Redesigning an antibody against a Chryseobacterium GIY-YIG nuclease

The target is a GIY-YIG nuclease family protein from Chryseobacterium, or possibly one domain of it. The site combines largely hydrophobic strands with neighboring helices and loops that carry several charged side chains.

Target sequence: MCFCYILYSKSLDKYYVGSSCEDLQERLRKHLSNHKGYTSKTKDWIIVYFEEFPDKSSAYKRELQIKSWKSKIKILGLLKNSTG

Starting antibody Fv: VH: EVQLLESGGGLVQPGGSLRLSCAASGFTFNYHVMSWVRQAPGKGLEWVSSILTSVGVAYYADSVKGRFTISRDNSKNTLYLQMNSLRAEDTAVYYCARGKNPYSLLYNPLDVWGQGTTVTVSS VL: QAVLTQPASLSASPGASASLTCTLRSGFSVGDYDIYWYQQKPGSPPQYLLRYYSDSDKQQGSGVPSRFSGSKDASANAGILLISGLQSEDEADYYCMITDGADLVFGGGTKLTVL

Predicted structure:
Amino acid sequence: MCFCYILYSKSLDKYYVGSSCEDLQERLRKHLSNHKGYTSKTKDWIIVYFEEFPDKSSAYKRELQIKSWKSKIKILGLLKNSTG
Amino acid sequence: EVQLLESGGGLVQPGGSLRLSCAASGFTFNYHVMSWVRQAPGKGLEWVSSILTSVGVAYYADSVKGRFTISRDNSKNTLYLQMNSLRAEDTAVYYCARGKNPYSLLYNPLDVWGQGTTVTVSS
Amino acid sequence: QAVLTQPASLSASPGASASLTCTLRSGFSVGDYDIYWYQQKPGSPPQYLLRYYSDSDKQQGSGVPSRFSGSKDASANAGILLISGLQSEDEADYYCMITDGADLVFGGGTKLTVL
């Protein structure tokens, strides 16, 4: 079981999109302890959305698709209208 | 049909502990965010905690951090709230509520509520 | 921290309209938030009514009559719940809510009395 997930930082008002096949709670912990990546700018990142995938390749393709939008509005639409 | 039923409320002394349960039915429990919201007598609604049930990621109001733990058992479609170090200000009706949109934490109204269970913290 | 303020009470006549305000604390702009509304009748849990962000980005709760609608008053920095054609069953407490990070932030509630 793999995931494409979205993090939100209230202090930055920014979204981060990632993918992982590890437990998402553990993945979040790694983001909050990361001192070099995009998410290292603050410690208030939260998981606000996720989708399940059978393998890493499909989760990663979804990550790239969402990143390609370069659109906060499209991300908000995804969050507001999720049906699973 | 979607139903939520809280239980486990009661009278407890300050410093005590209590575990609330919320039995869920009629929907895919492990796809939804689940929340606890409380209401003190004669007062308004106060968010307590939320959990993304499928992955177990939880968030808390500042007023309960370190004292309350939200959890779930997806095999039983049951949400829990472990309340420790209870204070008089924790006296309230505790509602279990479901986030309308599956998989999402933000922008997610609480569309189904239980009838609540009463917690009284008194000497 | 975001804070929502609602008047404690409001009275209106059957058949009239009631406009319930939900004022966001200075330093936060109502234009940035989805405003959620809930109705609570005595002895019952709250019930989701609607969400309003803009006229093109809003949602009516399931089974909620169209006489309930949302809007915003930017000059007052407030969300608005409009209830038209007031009926006696509309007598209830009304709560606004926003999301603020992972937090759900509720207003203090308004008791609507239909006289």

Antibody residues carry H: for the heavy chain or L: for the light chain, and target residues have no prefix. Numbering runs sequentially along each chain. Every structure and outcome here is computed, with nothing measured at the bench.

In the starting model, CDR-H2 lies against Ile47 and Phe50, CDR-H3 pairs with the backbone of that same strand, and the light chain meets Lys10 and Lys80. Each step is compared with the parent sequence, the best design so far, and only improvements are carried forward.

1. Aspartate goes in place of L:Arg51, a framework residue whose positive charge sits close to that of Lys80. The replacement is worth a look, because it severely impairs predicted binding. An opposite charge sounds attractive, but the variant has no reliably modelled position on the target, so contacts cannot explain the loss.

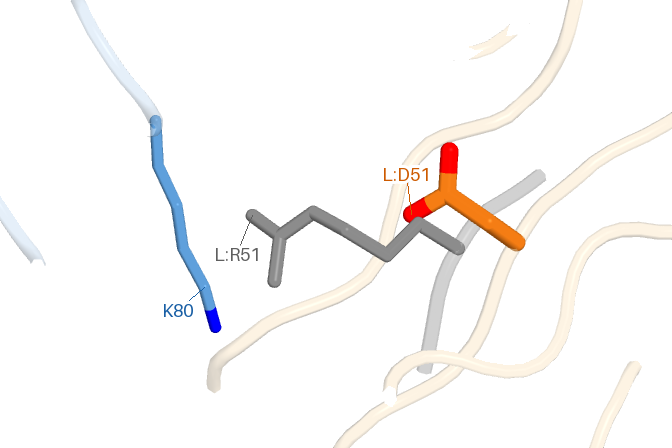
Aspartate in place of L:Arg51 near Lys80, with the old side chain gray, the new one orange and the target blue. Throughout, dashed lines are the polar contacts of just the one model drawn; the text goes by what most predictions agree on, which may be fewer bonds.

2. This step puts serine in place of H:Val55 and tryptophan in place of both H:Leu105 and H:Leu106. The valine touches Phe3, Leu24 and Phe50, both leucines touch Val48, and H:Leu106 also reaches Tyr8 and Leu79. Here the trio lowers predicted binding. The modelled complex is too uncertain to show whether lost hydrophobic contact or added bulk is responsible.

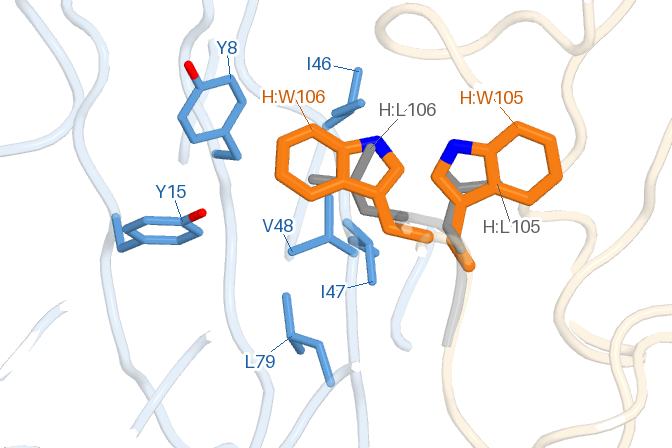
Tryptophans in place of H:Leu105 and H:Leu106, with Tyr8, Val48 and Leu79.

3. Arginine goes in place of H:Ser54, which rests against Phe50. The variant's modelled interaction gains strength over the parent sequence, and the arginine is kept. It still touches Phe50 and reaches Glu52 to form a salt bridge, the likely source of the gain. The H:Val55 backbone also picks up a hydrogen bond to Gln25.

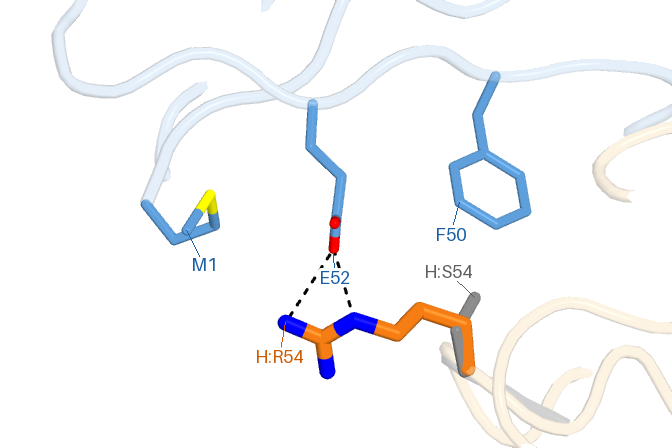
Arginine in place of H:Ser54, with Met1, Phe50 and Glu52.

4. Next is threonine in place of H:Ser104, which hydrogen-bonds to the backbones of Val48 and Leu79. The replacement hardly moves predicted binding, so serine stays. Threonine preserves both bonds and adds contact with Ser82, suggesting that an extra methyl group fits but contributes little.

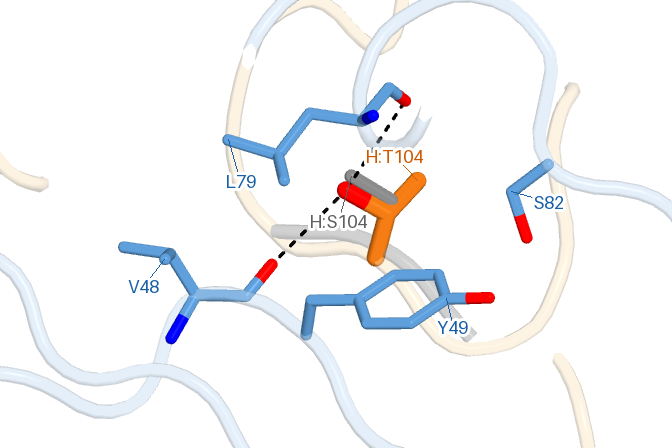
Threonine in place of H:Ser104, with Val48, Leu79 and Ser82.

5. Three replacements arrive together: leucine in place of H:Gly99, asparagine in place of H:Tyr103 and tyrosine in place of L:Asp34. The glycine has no stable target contact, H:Tyr103 touches Tyr49, Phe50 and Gly84, and the aspartate forms a salt bridge with Lys80. Here the combination raises predicted binding and joins the parent sequence. H:Asn103 keeps the backbone pairing with Phe50 and adds another hydrogen bond to that backbone. L:Tyr34 lies against Lys80 and hydrogen-bonds to it, while H:Leu99 makes no lasting contact. Elsewhere, H:Leu52 shifts from Ile47 to Phe50, and the charges of L:Arg51 and Lys80 are no longer close. No single replacement can take the credit.

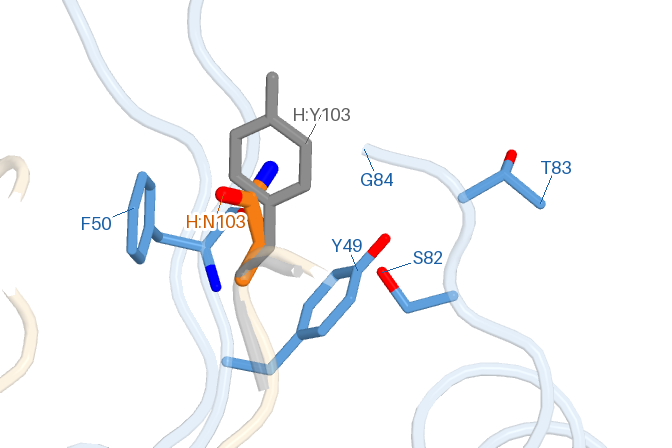
Asparagine in place of H:Tyr103, with Tyr49, Phe50 and Gly84.

6. Phenylalanine goes in place of H:Leu52, and isoleucine in place of both H:Arg54 and L:Tyr34. The outgoing heavy-chain residues touch Phe50, the arginine also pairs with Glu52, and the tyrosine bonds to Lys80. The predicted interaction loses much of its strength against the parent sequence. H:Phe52 spreads across Ile47 through Phe50, but the isoleucines supply neither the salt bridge nor the hydrogen bond. Those losses may outweigh the added packing.

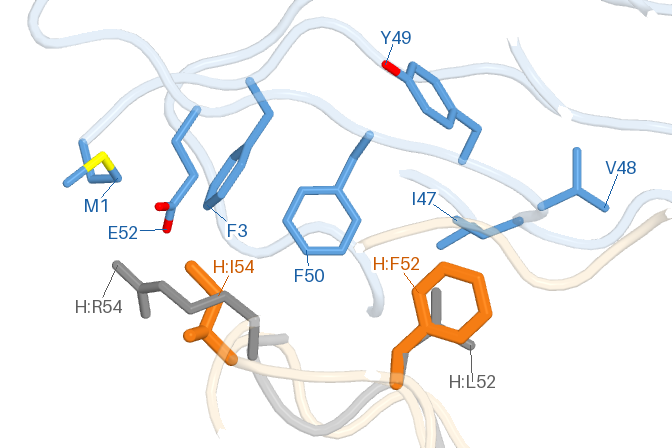
Phenylalanine in place of H:Leu52 and isoleucine in place of H:Arg54, with Ile47, Phe50 and Glu52.

7. This step puts isoleucine in place of H:Arg54, lysine in place of H:Ser104 and serine in place of L:Tyr34, the respective partners of Glu52, the Leu79 backbone and Lys80. The set deserves a look, because it sharply impairs predicted binding. H:Ile54 touches only Phe3, and L:Ser34 has no stable contact. H:Lys104 keeps the Leu79 bond, but nearby H:Asn101 and H:Pro102 lose theirs to Lys80 and Ser82. The damage probably has several sources.

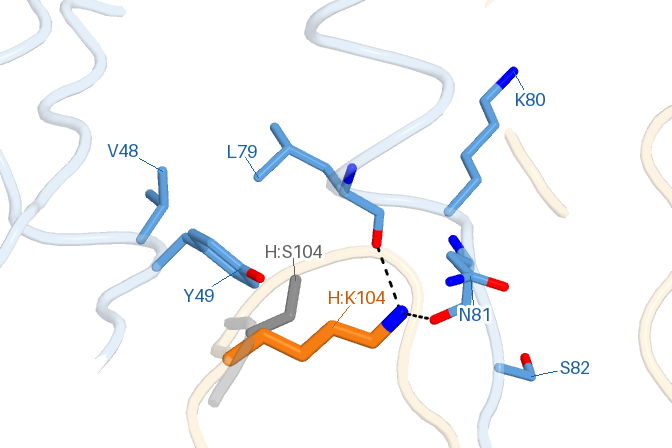
Lysine in place of H:Ser104, with Leu79, Lys80 and Ser82.

8. Proline goes in place of L:Asp100, the CDR-L3 residue that forms a salt bridge with Lys10. Here the replacement lowers predicted binding. Proline only grazes the lysine, and H:Asn103 loses its extra bond to Phe50. The missing charge pair is the simplest explanation, though proline may also constrain the loop.

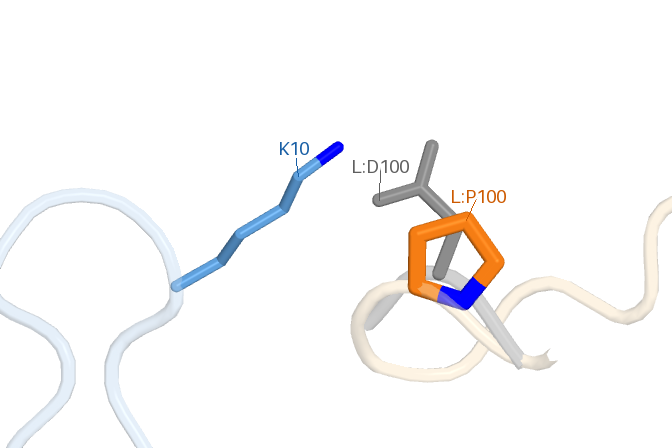
Proline in place of L:Asp100, with Lys10.

9. Isoleucine goes in place of H:Leu52, lysine in place of H:Leu106 and tryptophan in place of L:Tyr34. In the parent sequence, the first touches Phe50, the second Tyr8 and Val48, and the third Lys80. The variant's modelled interaction is far weaker. H:Ile52 adds Ile47, but H:Lys106 loses Tyr8, and L:Trp34 meets Lys80 without a hydrogen bond. A charge on a hydrophobic patch is a plausible cost, although this step does not isolate it.

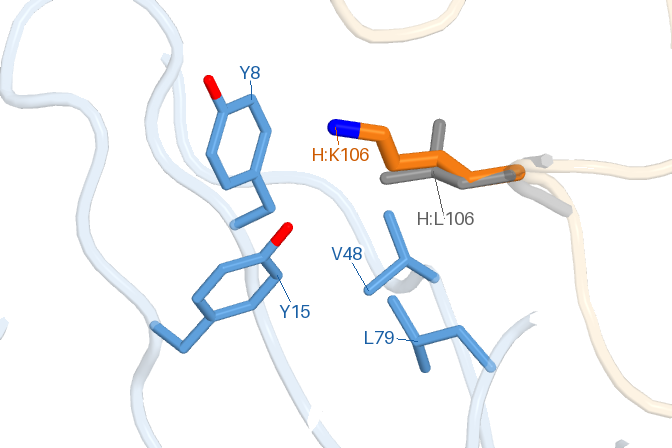
Lysine in place of H:Leu106, with Tyr8, Tyr15, Val48 and Leu79.

10. Next comes isoleucine in place of H:Ser104, which bonds to the Leu79 backbone. The replacement is instructive, because it impairs predicted binding. Isoleucine touches Tyr49 and Leu79, but the serine's hydrogen bond disappears, along with one each from H:Asn101, H:Pro102 and H:Asn103. Since threonine fits, the larger side chain probably unsettles the surrounding loop.

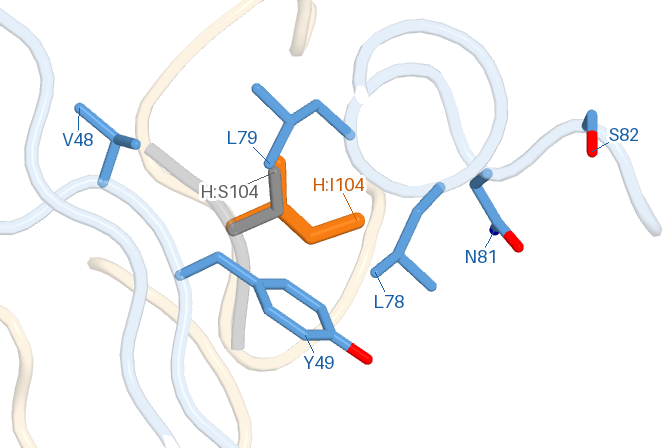
Isoleucine in place of H:Ser104, with Tyr49, Leu79 and Ser82.

11. Leucine goes in place of H:Tyr107, which hydrogen-bonds to Tyr15 and lies against Leu76, Leu79 and Lys80. Here the replacement keeps predicted binding about steady, and tyrosine stays. Leucine retains only the Leu76 and Lys80 contacts, suggesting that covering this helix matters more than bonding to Tyr15.

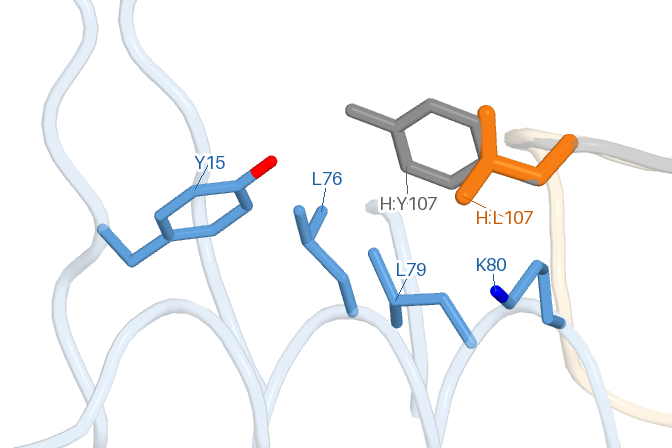
Leucine in place of H:Tyr107, with Tyr15, Leu76, Leu79 and Lys80.

12. This step puts tryptophan in place of H:Tyr59, which touches Ile46 and hydrogen-bonds to the Ile47 backbone. The computed interaction loses a great deal of strength against the parent sequence. Tryptophan keeps Ile46 but drops the bond, and H:Val55 comes away from Phe3 and Phe50. The larger ring lacks tyrosine's hydroxyl and may also displace CDR-H2.

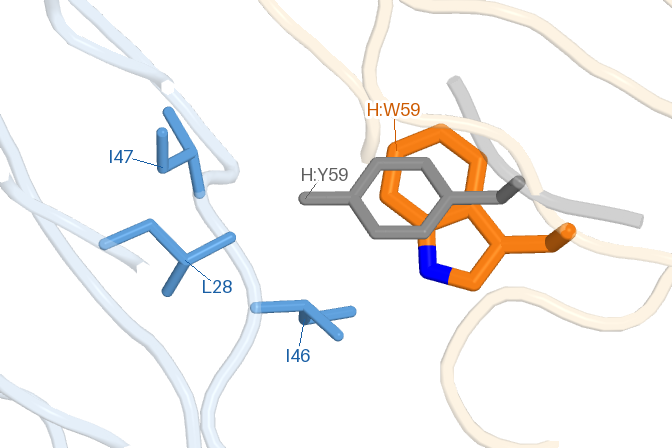
Tryptophan in place of H:Tyr59, with Leu28, Ile46 and Ile47.

13. Tyrosine goes in place of H:Val57, which rests on Gln25. This one is worth a look, because it impairs predicted binding while touching more of the target. The ring reaches Gln25, Leu28 and Ile47, and H:Leu52 regains Ile47. Crowding is possible, but the contacts alone do not explain the decline.

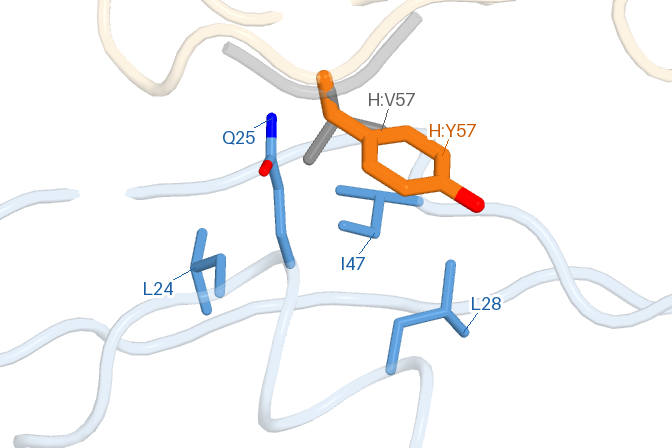
Tyrosine in place of H:Val57, with Leu24, Gln25, Leu28 and Ile47.

14. In CDR-H1, asparagine goes in place of H:Tyr31, which touches Glu52 and hydrogen-bonds to it. Here predicted binding holds roughly steady, and the parent sequence is unchanged. Asparagine makes no consistent target contact, so the tyrosine's bond looks dispensable, perhaps because H:Arg54 already engages Glu52.

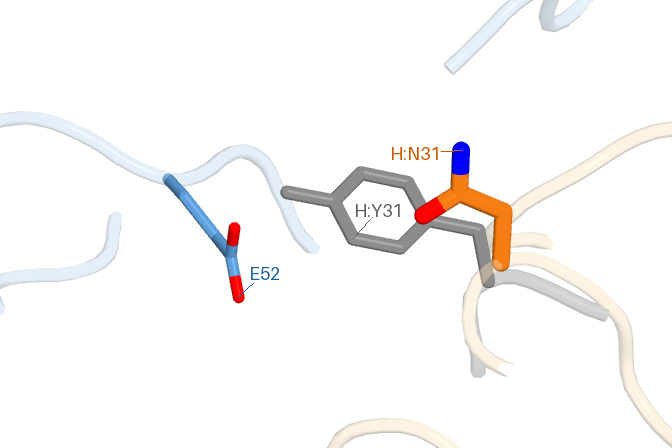
Asparagine in place of H:Tyr31, with Glu52.

15. Phenylalanine now goes in place of H:Leu52 on its own, where leucine touches Phe50. The modelled interaction gains strength over the parent sequence, and the replacement is kept. The ring covers Ile47, Val48 and Phe50, and this broader hydrophobic contact apparently outweighs the loss of H:Asn103's extra bond to Phe50. That points to the accompanying isoleucines as the likely problem in step 6.

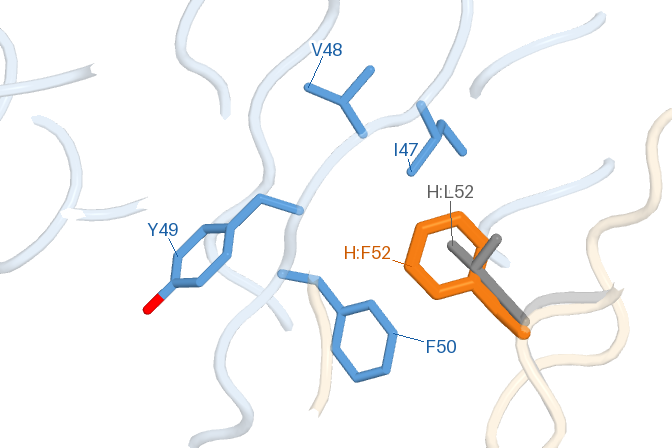
Phenylalanine in place of H:Leu52, with Ile47, Val48, Tyr49 and Phe50.

16. Alanine goes in place of both H:Val57 and H:Ser104, with phenylalanine in place of L:Tyr34. The valine now touches Leu24, Gln25 and Ile47, while the serine bonds to Leu79 and the tyrosine to Lys80. The set leaves predicted binding about where it is and is not adopted. H:Ala57 keeps only Gln25, H:Ala104 makes glancing contacts, and L:Phe34 rests on Leu76 and Lys80. Both hydroxyls seem expendable, though a regained bond from the H:Val55 backbone to Gln25 may compensate.

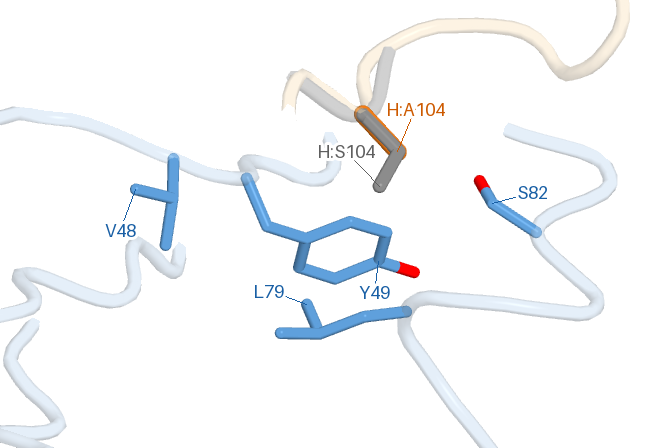
Alanine in place of H:Ser104, with Val48, Tyr49, Leu79 and Ser82.

17. In CDR-L2, glutamine goes in place of L:Asp57, the salt-bridge partner of Lys80. Here the replacement lowers predicted binding steeply. Glutamine scarcely reaches the lysine, H:Asn101 loses its bond to the Lys80 backbone, and H:Pro102 lets go of Ser82 and Thr83. The charge pair may help hold this whole end of the target against CDR-H3.

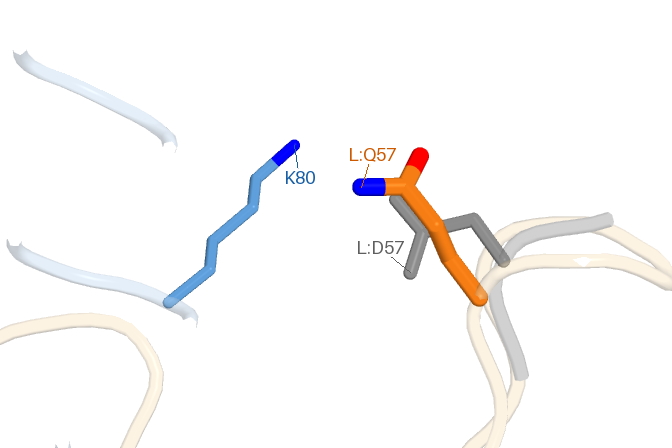
Glutamine in place of L:Asp57, with Lys80.

18. Methionine goes in place of L:Tyr34, which lies against Lys80 and hydrogen-bonds to it. The predicted interaction roughly keeps the strength of the parent sequence, so tyrosine remains. Methionine only brushes Lys80, and H:Tyr107 loses its bond to Tyr15. In line with steps 11 and 16, neither hydrogen bond appears essential.

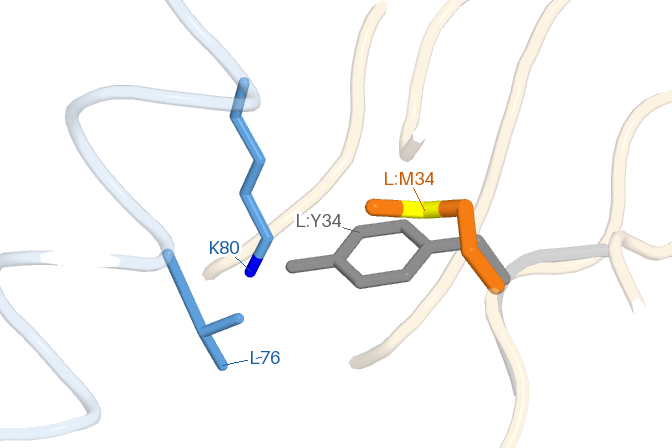
Methionine in place of L:Tyr34, with Leu76 and Lys80.

The best design comes from step 15 and is predicted to bind far better than the start. It carries phenylalanine in place of H:Leu52, arginine in place of H:Ser54, leucine in place of H:Gly99, asparagine in place of H:Tyr103 and tyrosine in place of L:Asp34.

Final sequence: VH: EVQLLESGGGLVQPGGSLRLSCAASGFTFNYHVMSWVRQAPGKGLEWVSSIFTRVGVAYYADSVKGRFTISRDNSKNTLYLQMNSLRAEDTAVYYCARLKNPNSLLYNPLDVWGQGTTVTVSS VL: QAVLTQPASLSASPGASASLTCTLRSGFSVGDYYIYWYQQKPGSPPQYLLRYYSDSDKQQGSGVPSRFSGSKDASANAGILLISGLQSEDEADYYCMITDGADLVFGGGTKLTVL

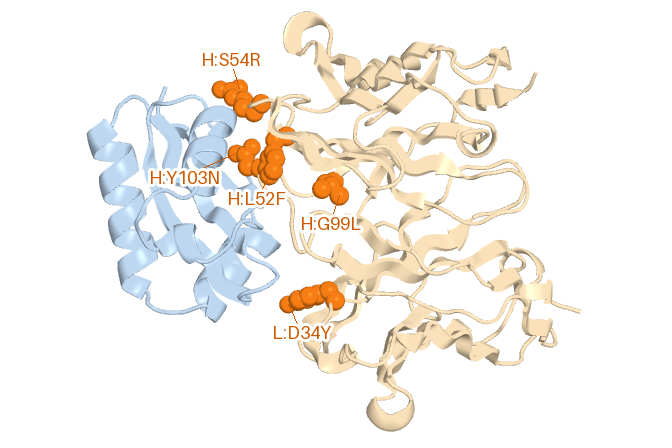
The whole final complex, with the target pale blue, the antibody pale orange and side chains that differ from the start as orange spheres.

What does this target want from a binder? The predictions favor hydrophobic cover and backbone hydrogen bonds along the strand from Ile46 to Phe50. That means an aromatic ring at H:52, tyrosine at H:59 to reach the Ile47 backbone, and a CDR-H3 whose main chain pairs with Phe50 and Val48 through H:103 and H:105. Nonpolar residues probably suit H:55 and H:106, although both are changed only in combinations.

Around that center, the predictions favor complementary charges: arginine at H:54 for Glu52, aspartate at L:57 for Lys80 and aspartate at L:100 for Lys10. They also favor a small side chain at H:104. There is more freedom at H:31, H:107 and L:34, which tolerate asparagine, leucine and methionine, respectively.

The models argue against breaking those salt bridges, putting aspartate at L:51, or adding bulk such as tyrosine at H:57, tryptophan at H:59 or isoleucine at H:104. A side chain that touches more of this target does not necessarily improve predicted binding.